# Editing a nanobody against a DUF222 domain-containing protein

A glutamate stands out in the binding site of this DUF222 domain-containing protein. It sits in a loop between a proline and an arginine, putting negative charge beside both a nonpolar ring and a positive charge. Helices and further loops complete the site.

Target sequence: MDDSQVWETLGLAQAAYIAATSPAYDQVLTDVADRIQATGSIGKADIGALLFWKRLRADTRWVPRLMTLEEPEVRAVTTNAVKAVTDGSLTVPEAAYAGRGALTPLPGFRTGDALASALLLAAAPERMAVYDRRARAGLMTLGRTLSAAPGRYGRYMALVEELRLLAQRNGHVWSARNVDVALYCLGGPNQLSA

Starting nanobody (VHH) sequence: EVQLVESGGGLVQAGESLRLSCAASGSTSGINMVGWYRQPPGKQREGVAAILSTGETDYAESVKGRFAISKANAKNTVYLQMNSLRPEDTAVYYCKVFRGFRDYWGQGTQVTVSS

In silico complex, binder last:
Amino acid sequence: MDDSQVWETLGLAQAAYIAATSPAYDQVLTDVADRIQATGSIGKADIGALLFWKRLRADTRWVPRLMTLEEPEVRAVTTNAVKAVTDGSLTVPEAAYAGRGALTPLPGFRTGDALASALLLAAAPERMAVYDRRARAGLMTLGRTLSAAPGRYGRYMALVEELRLLAQRNGHVWSARNVDVALYCLGGPNQLSA
Amino acid sequence: EVQLVESGGGLVQAGESLRLSCAASGSTSGINMVGWYRQPPGKQREGVAAILSTGETDYAESVKGRFAISKANAKNTVYLQMNSLRPEDTAVYYCKVFRGFRDYWGQGTQVTVSS
């Protein structure tokens, strides 16, 4: 696909998502983001809220381990992630790489990017985006591939930033979240594909 | 839940300057990005400038070097300084905020640049 075709597809998908989704669906995400902005960290209750928001079917082995950590231990780790993704001296991919890496000490965050990206999105709503298998499928619809090799979230956010800049060149001021909902819509059950 | 009021539009001659203001009220905590858009007569709305909560800014190529976006956090107000105005800058200018993972729009302010 050329850039014009990519932009047209992306714009239609974003519009379709907005038309189909109540703003109330994201209230949990908004409440968590507000608390992170106020505290500079992410607590256990908010991690649980984002697990719910993402509708993840958690493998439960790590959940009890996370819940037995003391709150200050969890917040010390998540503070580093929040600082990384809100650091304006880093590029978006650099911030994403550093923020994702900062979460690895927590039970449940060593591998996989879906819940981790939800935390990072809530920490930096204008800069970060959610990664999941639907977003990856959406990238594939646009002719982009994303391997599972280490550093995946940083590479994902590099692709998201490319698409955000494409929107800007076509006269649209988008956040990374505007891109991720478009990718999510494209990666769904063929809403915009033949 | 976020209310936006644009002001500062008007009629000016080419080469002159205007400063637009976007004042936000209501649920203004957690505003992550503010952007300016414009809709020229008979054309689609287009992005002009944006400022993130980090202070990072972004501009359309057609306005780089002439327009400057800034914010006054104590007033919940974002400004668009428009210098060296041209007749093709004539448009309704809209403020947009990104908050709560949704976009909110103002009602717009008219800018008319005569030759």

Every structure and outcome here is computed, and none comes from a binding measurement. Residues are numbered sequentially along each chain, not by an antibody scheme. All edits are in the binder's antigen-binding loops, CDR1 to CDR3, and each mutant is made from and compared with the best design so far.

## 1. Phe98→Met and Arg102→Lys

In CDR3, Phe98 rests against target Pro125, Ser175 and Arg177. Binder Arg102 touches target Ile18 and Pro23 and hydrogen-bonds to the backbone of Thr21 and Ser22.

Together the edits are predicted to weaken binding greatly, and both are dropped. No reliable bound structure emerges. Losing the flat ring or arginine's spread of hydrogen-bond donors could be responsible.

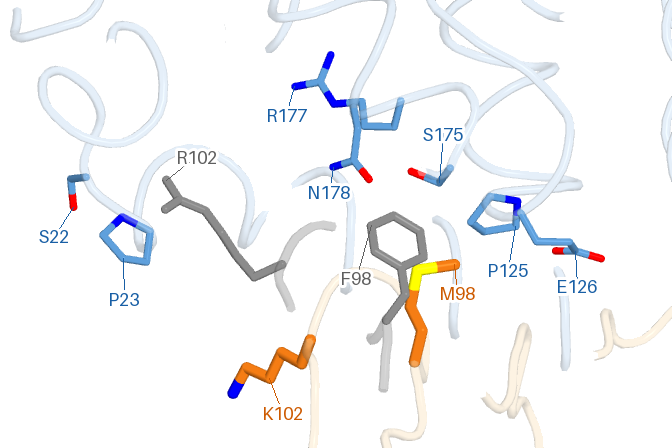
Phe98→Met and Arg102→Lys near target Pro23, Pro125 and Arg177, with old side chains gray, new ones orange and target residues blue. Throughout, dashed lines are the polar contacts of just the one model drawn; the text counts only contacts that most of the models share.

## 2. Gly100→Asn

Gly100 of CDR3 hydrogen-bonds through its backbone to target Thr30.

Adding an amide side chain is predicted to weaken binding, so glycine stays. The mutant's placement is uncertain, leaving no contacts to explain the loss.

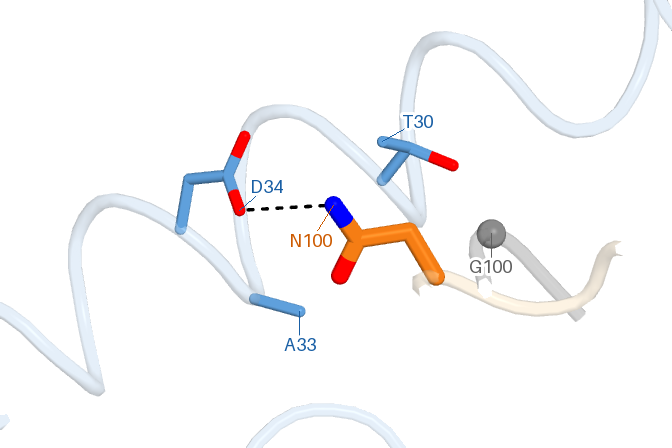
Gly100→Asn beside target Thr30, Ala33 and Asp34.

## 3. Phe98→Thr and Phe101→His

These CDR3 rings share target Pro125 and Arg177, and Phe101 also lies against target Leu29, Thr30, Ala33 and Leu121.

Predicted binding is much weaker, and the starting design stands. The complex cannot be modelled with confidence. Smaller, more polar side chains probably suit this largely nonpolar patch poorly, though neither edit is tested alone.

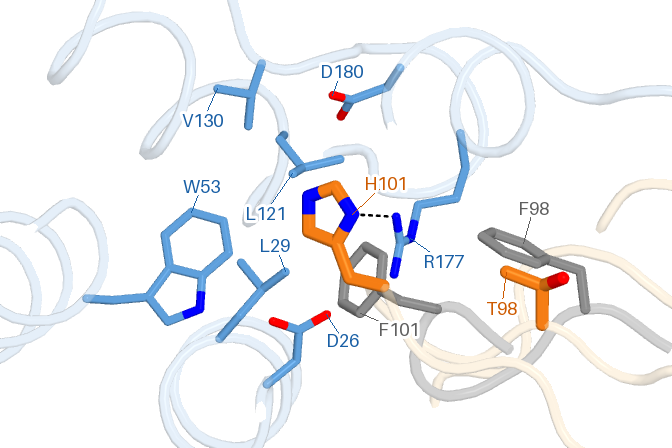
Phe98→Thr and Phe101→His with target Leu29, Trp53, Leu121 and Arg177.

## 4. Leu52→Ala

Leu52 in CDR2 leans on target Glu126, the loop glutamate.

Trimming it to a methyl group is predicted to weaken binding, so the edit is set aside. There is no dependable structure to inspect, but alanine may be too short to reach the loop.

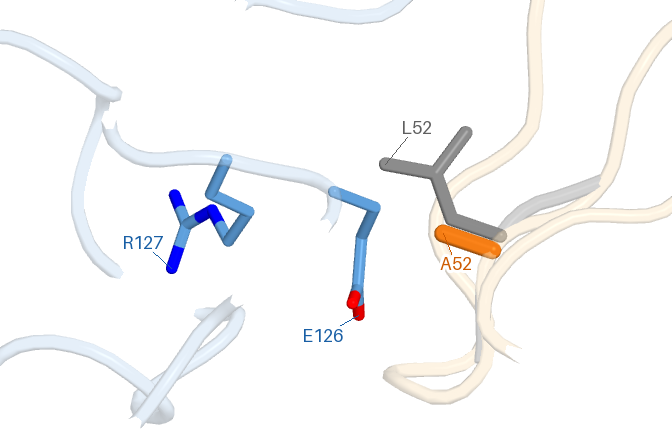
Leu52→Ala next to target Glu126 and Arg127.

## 5. Ser53→Ala and Arg99→Asp

Ser53 in CDR2 hydrogen-bonds to target Glu126, while Arg99 in CDR3 forms a salt bridge with target Asp34.

This pair is predicted to weaken binding sharply and is discarded. How the mutant would sit is unclear. Alanine lacks serine's hydroxyl, and aspartate may repel target Asp34, so either edit could contribute.

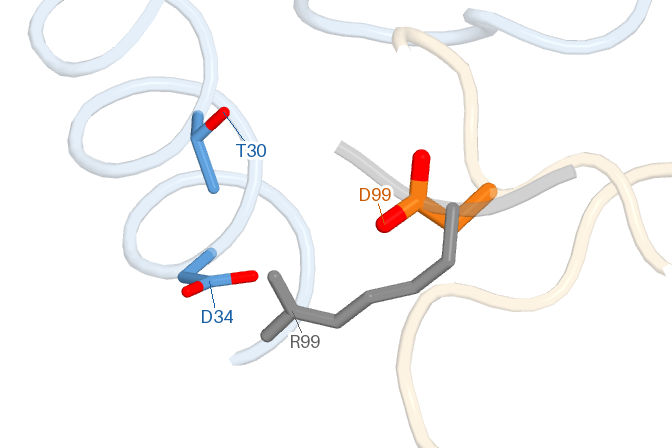
Arg99→Asp with target Thr30 and Asp34.

## 6. Leu52→Arg and Arg99→Lys

Binder Leu52 offers target Glu126 only nonpolar contact, and binder Arg99 pairs with target Asp34. The first edit adds a positive charge, and the second preserves one.

The mutant is predicted to bind far more strongly and becomes the best design so far. Arg52 still lies against target Glu126 and reaches a salt bridge with Glu161, despite the like charges of target Arg127 and Arg164 nearby. Lys99 holds no stable contact. Binder Thr54 now meets target Arg127, while binder Tyr37, Phe98 and Phe101 lose some packing. The new salt bridge is a plausible cause, although this mutant cannot separate the edits.

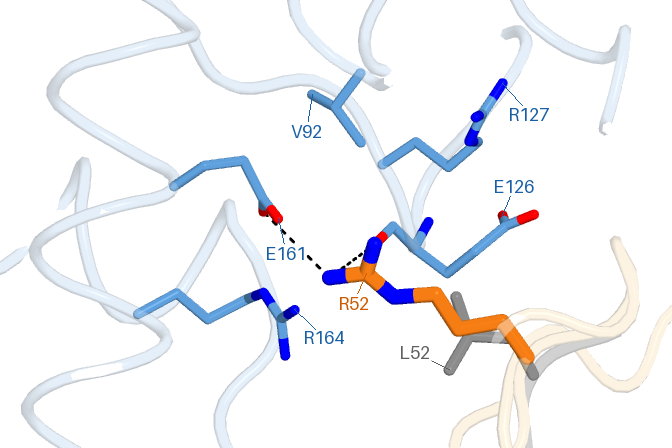
Leu52→Arg among target Glu126, Arg127, Glu161 and Arg164.

## 7. Gly100→Phe and Phe101→Tyr

In CDR3, Gly100 makes its backbone bond to target Thr30, and Phe101 touches target Leu29, Thr30, Leu121, Pro125 and Arg177.

Enlarging both is predicted to weaken binding severely, and neither edit is kept. No trustworthy arrangement results. A ring at position 100 might crowd the target helix, or tyrosine's hydroxyl might be buried without a partner.

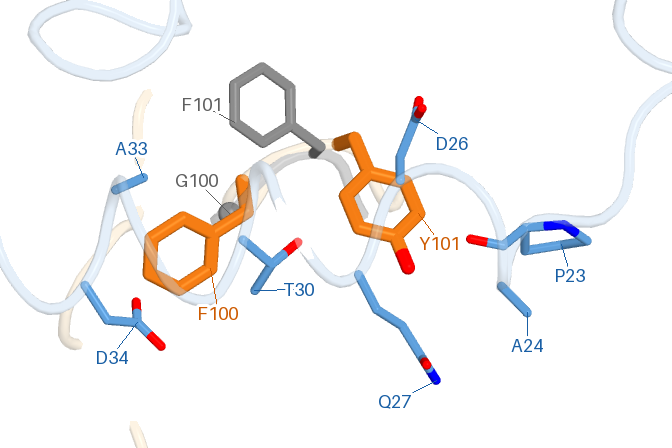
Gly100→Phe and Phe101→Tyr, laid onto the earlier design's pose, near target Asp26, Thr30, Ala33 and Asp34.

## 8. Phe98→Leu and Gly100→Leu

Binder Phe98 currently covers target Pro125 and Ser175, while Gly100 offers only its backbone to target Thr30.

The leucines are predicted to weaken binding and are not carried forward. Leu98 touches target Glu126 in place of the ring's partners. Leu100 lies along target Thr30, Ala33 and Asp34 without the backbone bond. The added packing apparently fails to repay what is lost.

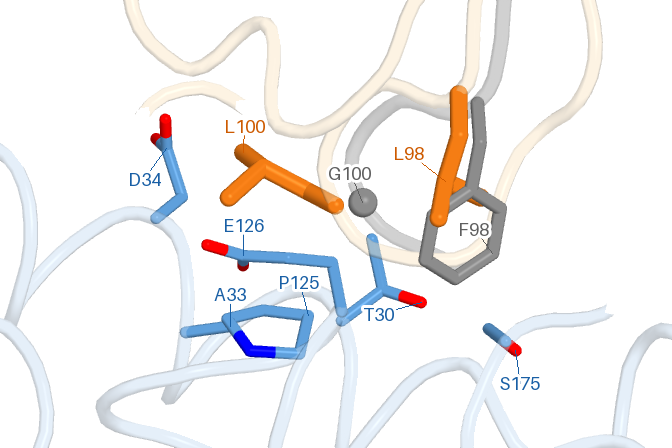
Phe98→Leu and Gly100→Leu with target Thr30, Asp34, Pro125 and Glu126.

## 9. Gly100→Asn

Gly100, still bonded to target Thr30, is again exchanged for asparagine, now in a binder carrying Arg52 and Lys99.

Here the edit is predicted to strengthen binding, and it is kept. Asn100 retains the backbone bond, touches target Ala33 and hydrogen-bonds to Asp34. The backbone of binder Gly30 also bonds to target Gln37.

The same edit loses in mutant 2, so its value depends on context. Perhaps replacing binder Arg99 leaves target Asp34 free for a new partner.

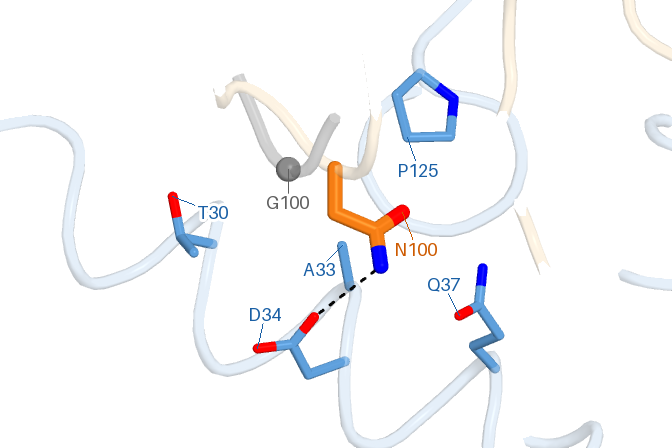
Gly100→Asn near target Thr30, Ala33, Asp34 and Gln37.

## 10. Thr54→Leu and Asp58→Phe

In CDR2, Thr54 contacts target Gly88 and Arg127. Binder Asp58 forms a salt bridge with target Arg164 and touches Gln168.

A large drop in predicted binding rules out this pair. Leu54 meets target Glu126 and Arg127, and Phe58 meets target Gln168 and Val173. Among other shifts, the bridge to Arg164 disappears, as does one between binder Glu56 and target Arg127. Nonpolar contact seems a poor substitute for pairing these arginines with acids.

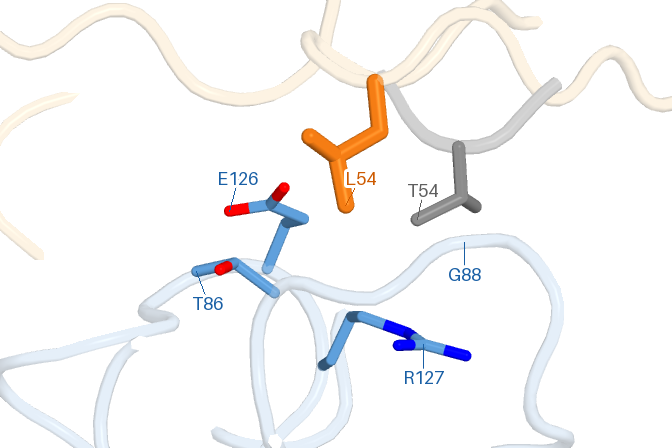
Thr54→Leu beside target Thr86, Gly88, Glu126 and Arg127.

## 11. Tyr59→Phe

Tyr59 of CDR2 uses its backbone to hydrogen-bond to target Gln168.

Removing the hydroxyl leaves predicted binding essentially unchanged, and tyrosine remains. Phe59 only grazes Gln168, suggesting that neither the hydroxyl nor that bond contributes much.

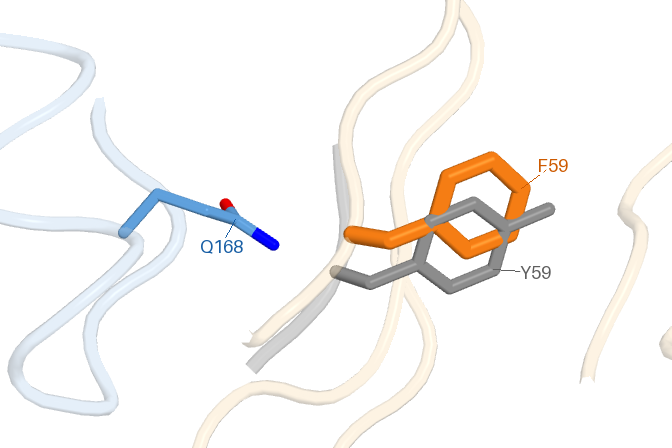
Tyr59→Phe with target Gln168.

## 12. Met33→Glu and Asn100→Gly

Met33 in CDR1 rests on target Ser175, and Asn100 in CDR3 engages target Thr30, Ala33 and Asp34.

These edits are predicted to weaken binding greatly and are dropped. The bound geometry is unresolved. Restoring glycine undoes the gain of mutant 9, but this loss is larger, hinting that a charge at position 33 carries its own cost.

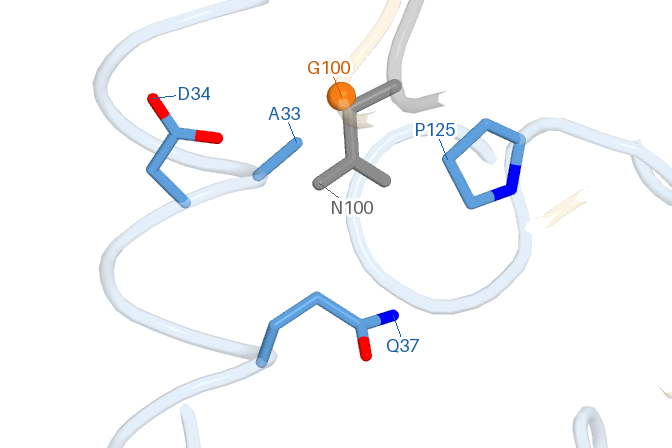
Asn100→Gly near target Ala33, Asp34 and Gln37.

## 13. Asn32→Pro and Ser53→Arg

Asn32 in CDR1 sits against target Pro125 and Glu126, and Ser53 in CDR2 hydrogen-bonds to that same glutamate.

The combination is predicted to strengthen binding, and both edits join the best design so far. Pro32 keeps the same neighbours, while Arg53 forms a salt bridge with target Glu126 and a hydrogen bond to Gln37. Elsewhere, binder Gly30 loses its bond to Gln37, but binder Met33, Lys96 and Phe98 gain contacts with target Trp174, Val173 and Arg177, respectively. Charge pairing may help, as may a loop stiffened by proline, and their shares are unknown.

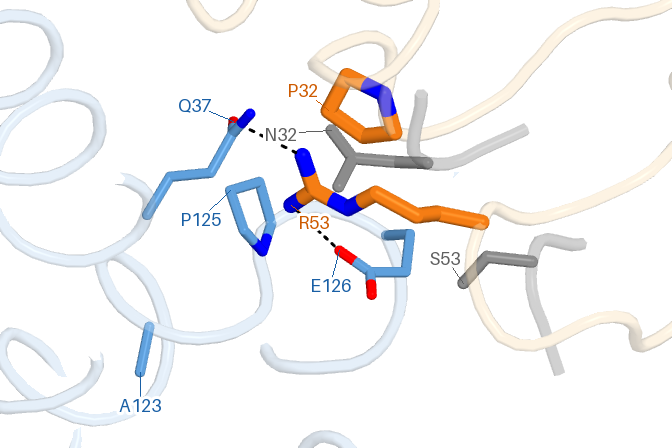
Asn32→Pro and Ser53→Arg with target Gln37, Pro125 and Glu126.

## 14. Arg52→Leu and Phe98→Leu

Binder Arg52 pairs with target Glu161, and both touches Glu126 and hydrogen-bonds to its backbone. Binder Phe98 lies on target Pro125, Ser175 and Arg177.

With both replaced, binding is predicted to be far weaker, so the design stays as it is. No convincing complex is obtained, and the missing charge, the missing ring or both could be the cause.

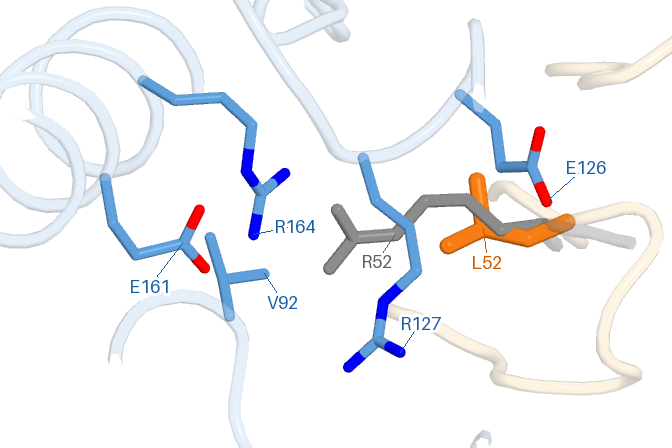
Arg52→Leu near target Glu126, Arg127, Glu161 and Arg164.

## 15. Arg52→Leu

This mutant changes only Arg52, the CDR2 partner of target Glu126 and Glu161.

The single edit is predicted to weaken binding greatly, and arginine is retained. Leu52 still touches Glu126, but the salt bridge and backbone hydrogen bond are gone, and binder Ala50 and Thr54 lose some packing. This isolates Arg52 as important and supports its role in mutant 6. With alanine also worse than leucine, the position appears to reward both reach and positive charge.

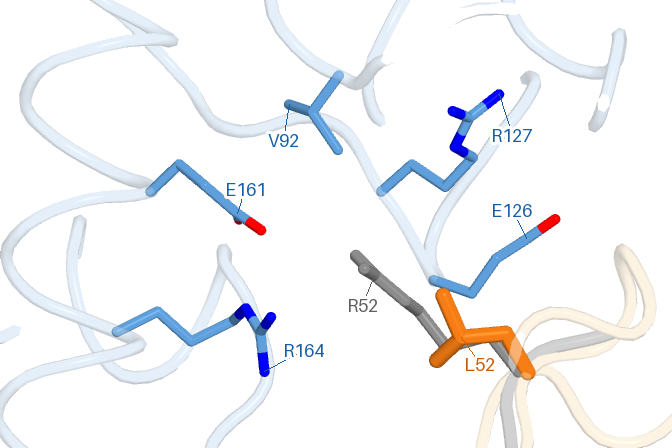
Arg52→Leu with target Val92, Glu126, Glu161 and Arg164.

## The final design

Mutant 13 is the best overall, carrying Asn32→Pro, Leu52→Arg, Ser53→Arg, Arg99→Lys and Gly100→Asn. Its interface is confidently modelled, and it is predicted to bind far more strongly than the starting nanobody.

Final sequence: EVQLVESGGGLVQAGESLRLSCAASGSTSGIPMVGWYRQPPGKQREGVAAIRRTGETDYAESVKGRFAISKANAKNTVYLQMNSLRPEDTAVYYCKVFKNFRDYWGQGTQVTVSS

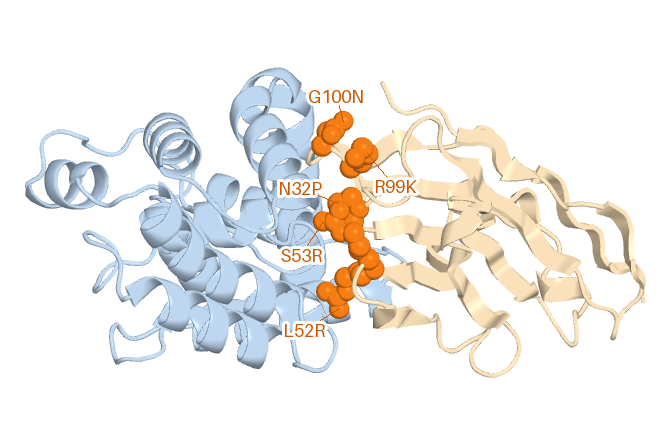
The whole final complex, with the target pale blue, the binder pale orange and side chains that differ from the start as orange spheres.

## What this target wants from a binder

The predictions favor matched charges along CDR2. The clearest case is binder Arg52, reaching target Glu161 and the backbone of Glu126. Binder Arg53, Glu56 and Asp58 pair with target Glu126, Arg127 and Arg164, respectively, though none is tested alone.

In CDR3, they favor phenylalanines at 98 and 101, around target Pro125 and Leu121. Asparagine at 100 helps only once Arg52 and Lys99 are present, and in the final model it simply rests on target Thr30. In CDR1, nonpolar Pro32 and Met33 fit against the target's loops, while framework Tyr37 and Gly47 hydrogen-bond to the target backbone at Val173 and Gly171.

The predictions argue against leucine or alanine at binder position 52. Less certainly, since the evidence comes from paired edits, they also disfavor replacing either CDR3 phenylalanine, placing acids at 33 or 99, and putting bulky nonpolar side chains at 54, 58 or 100.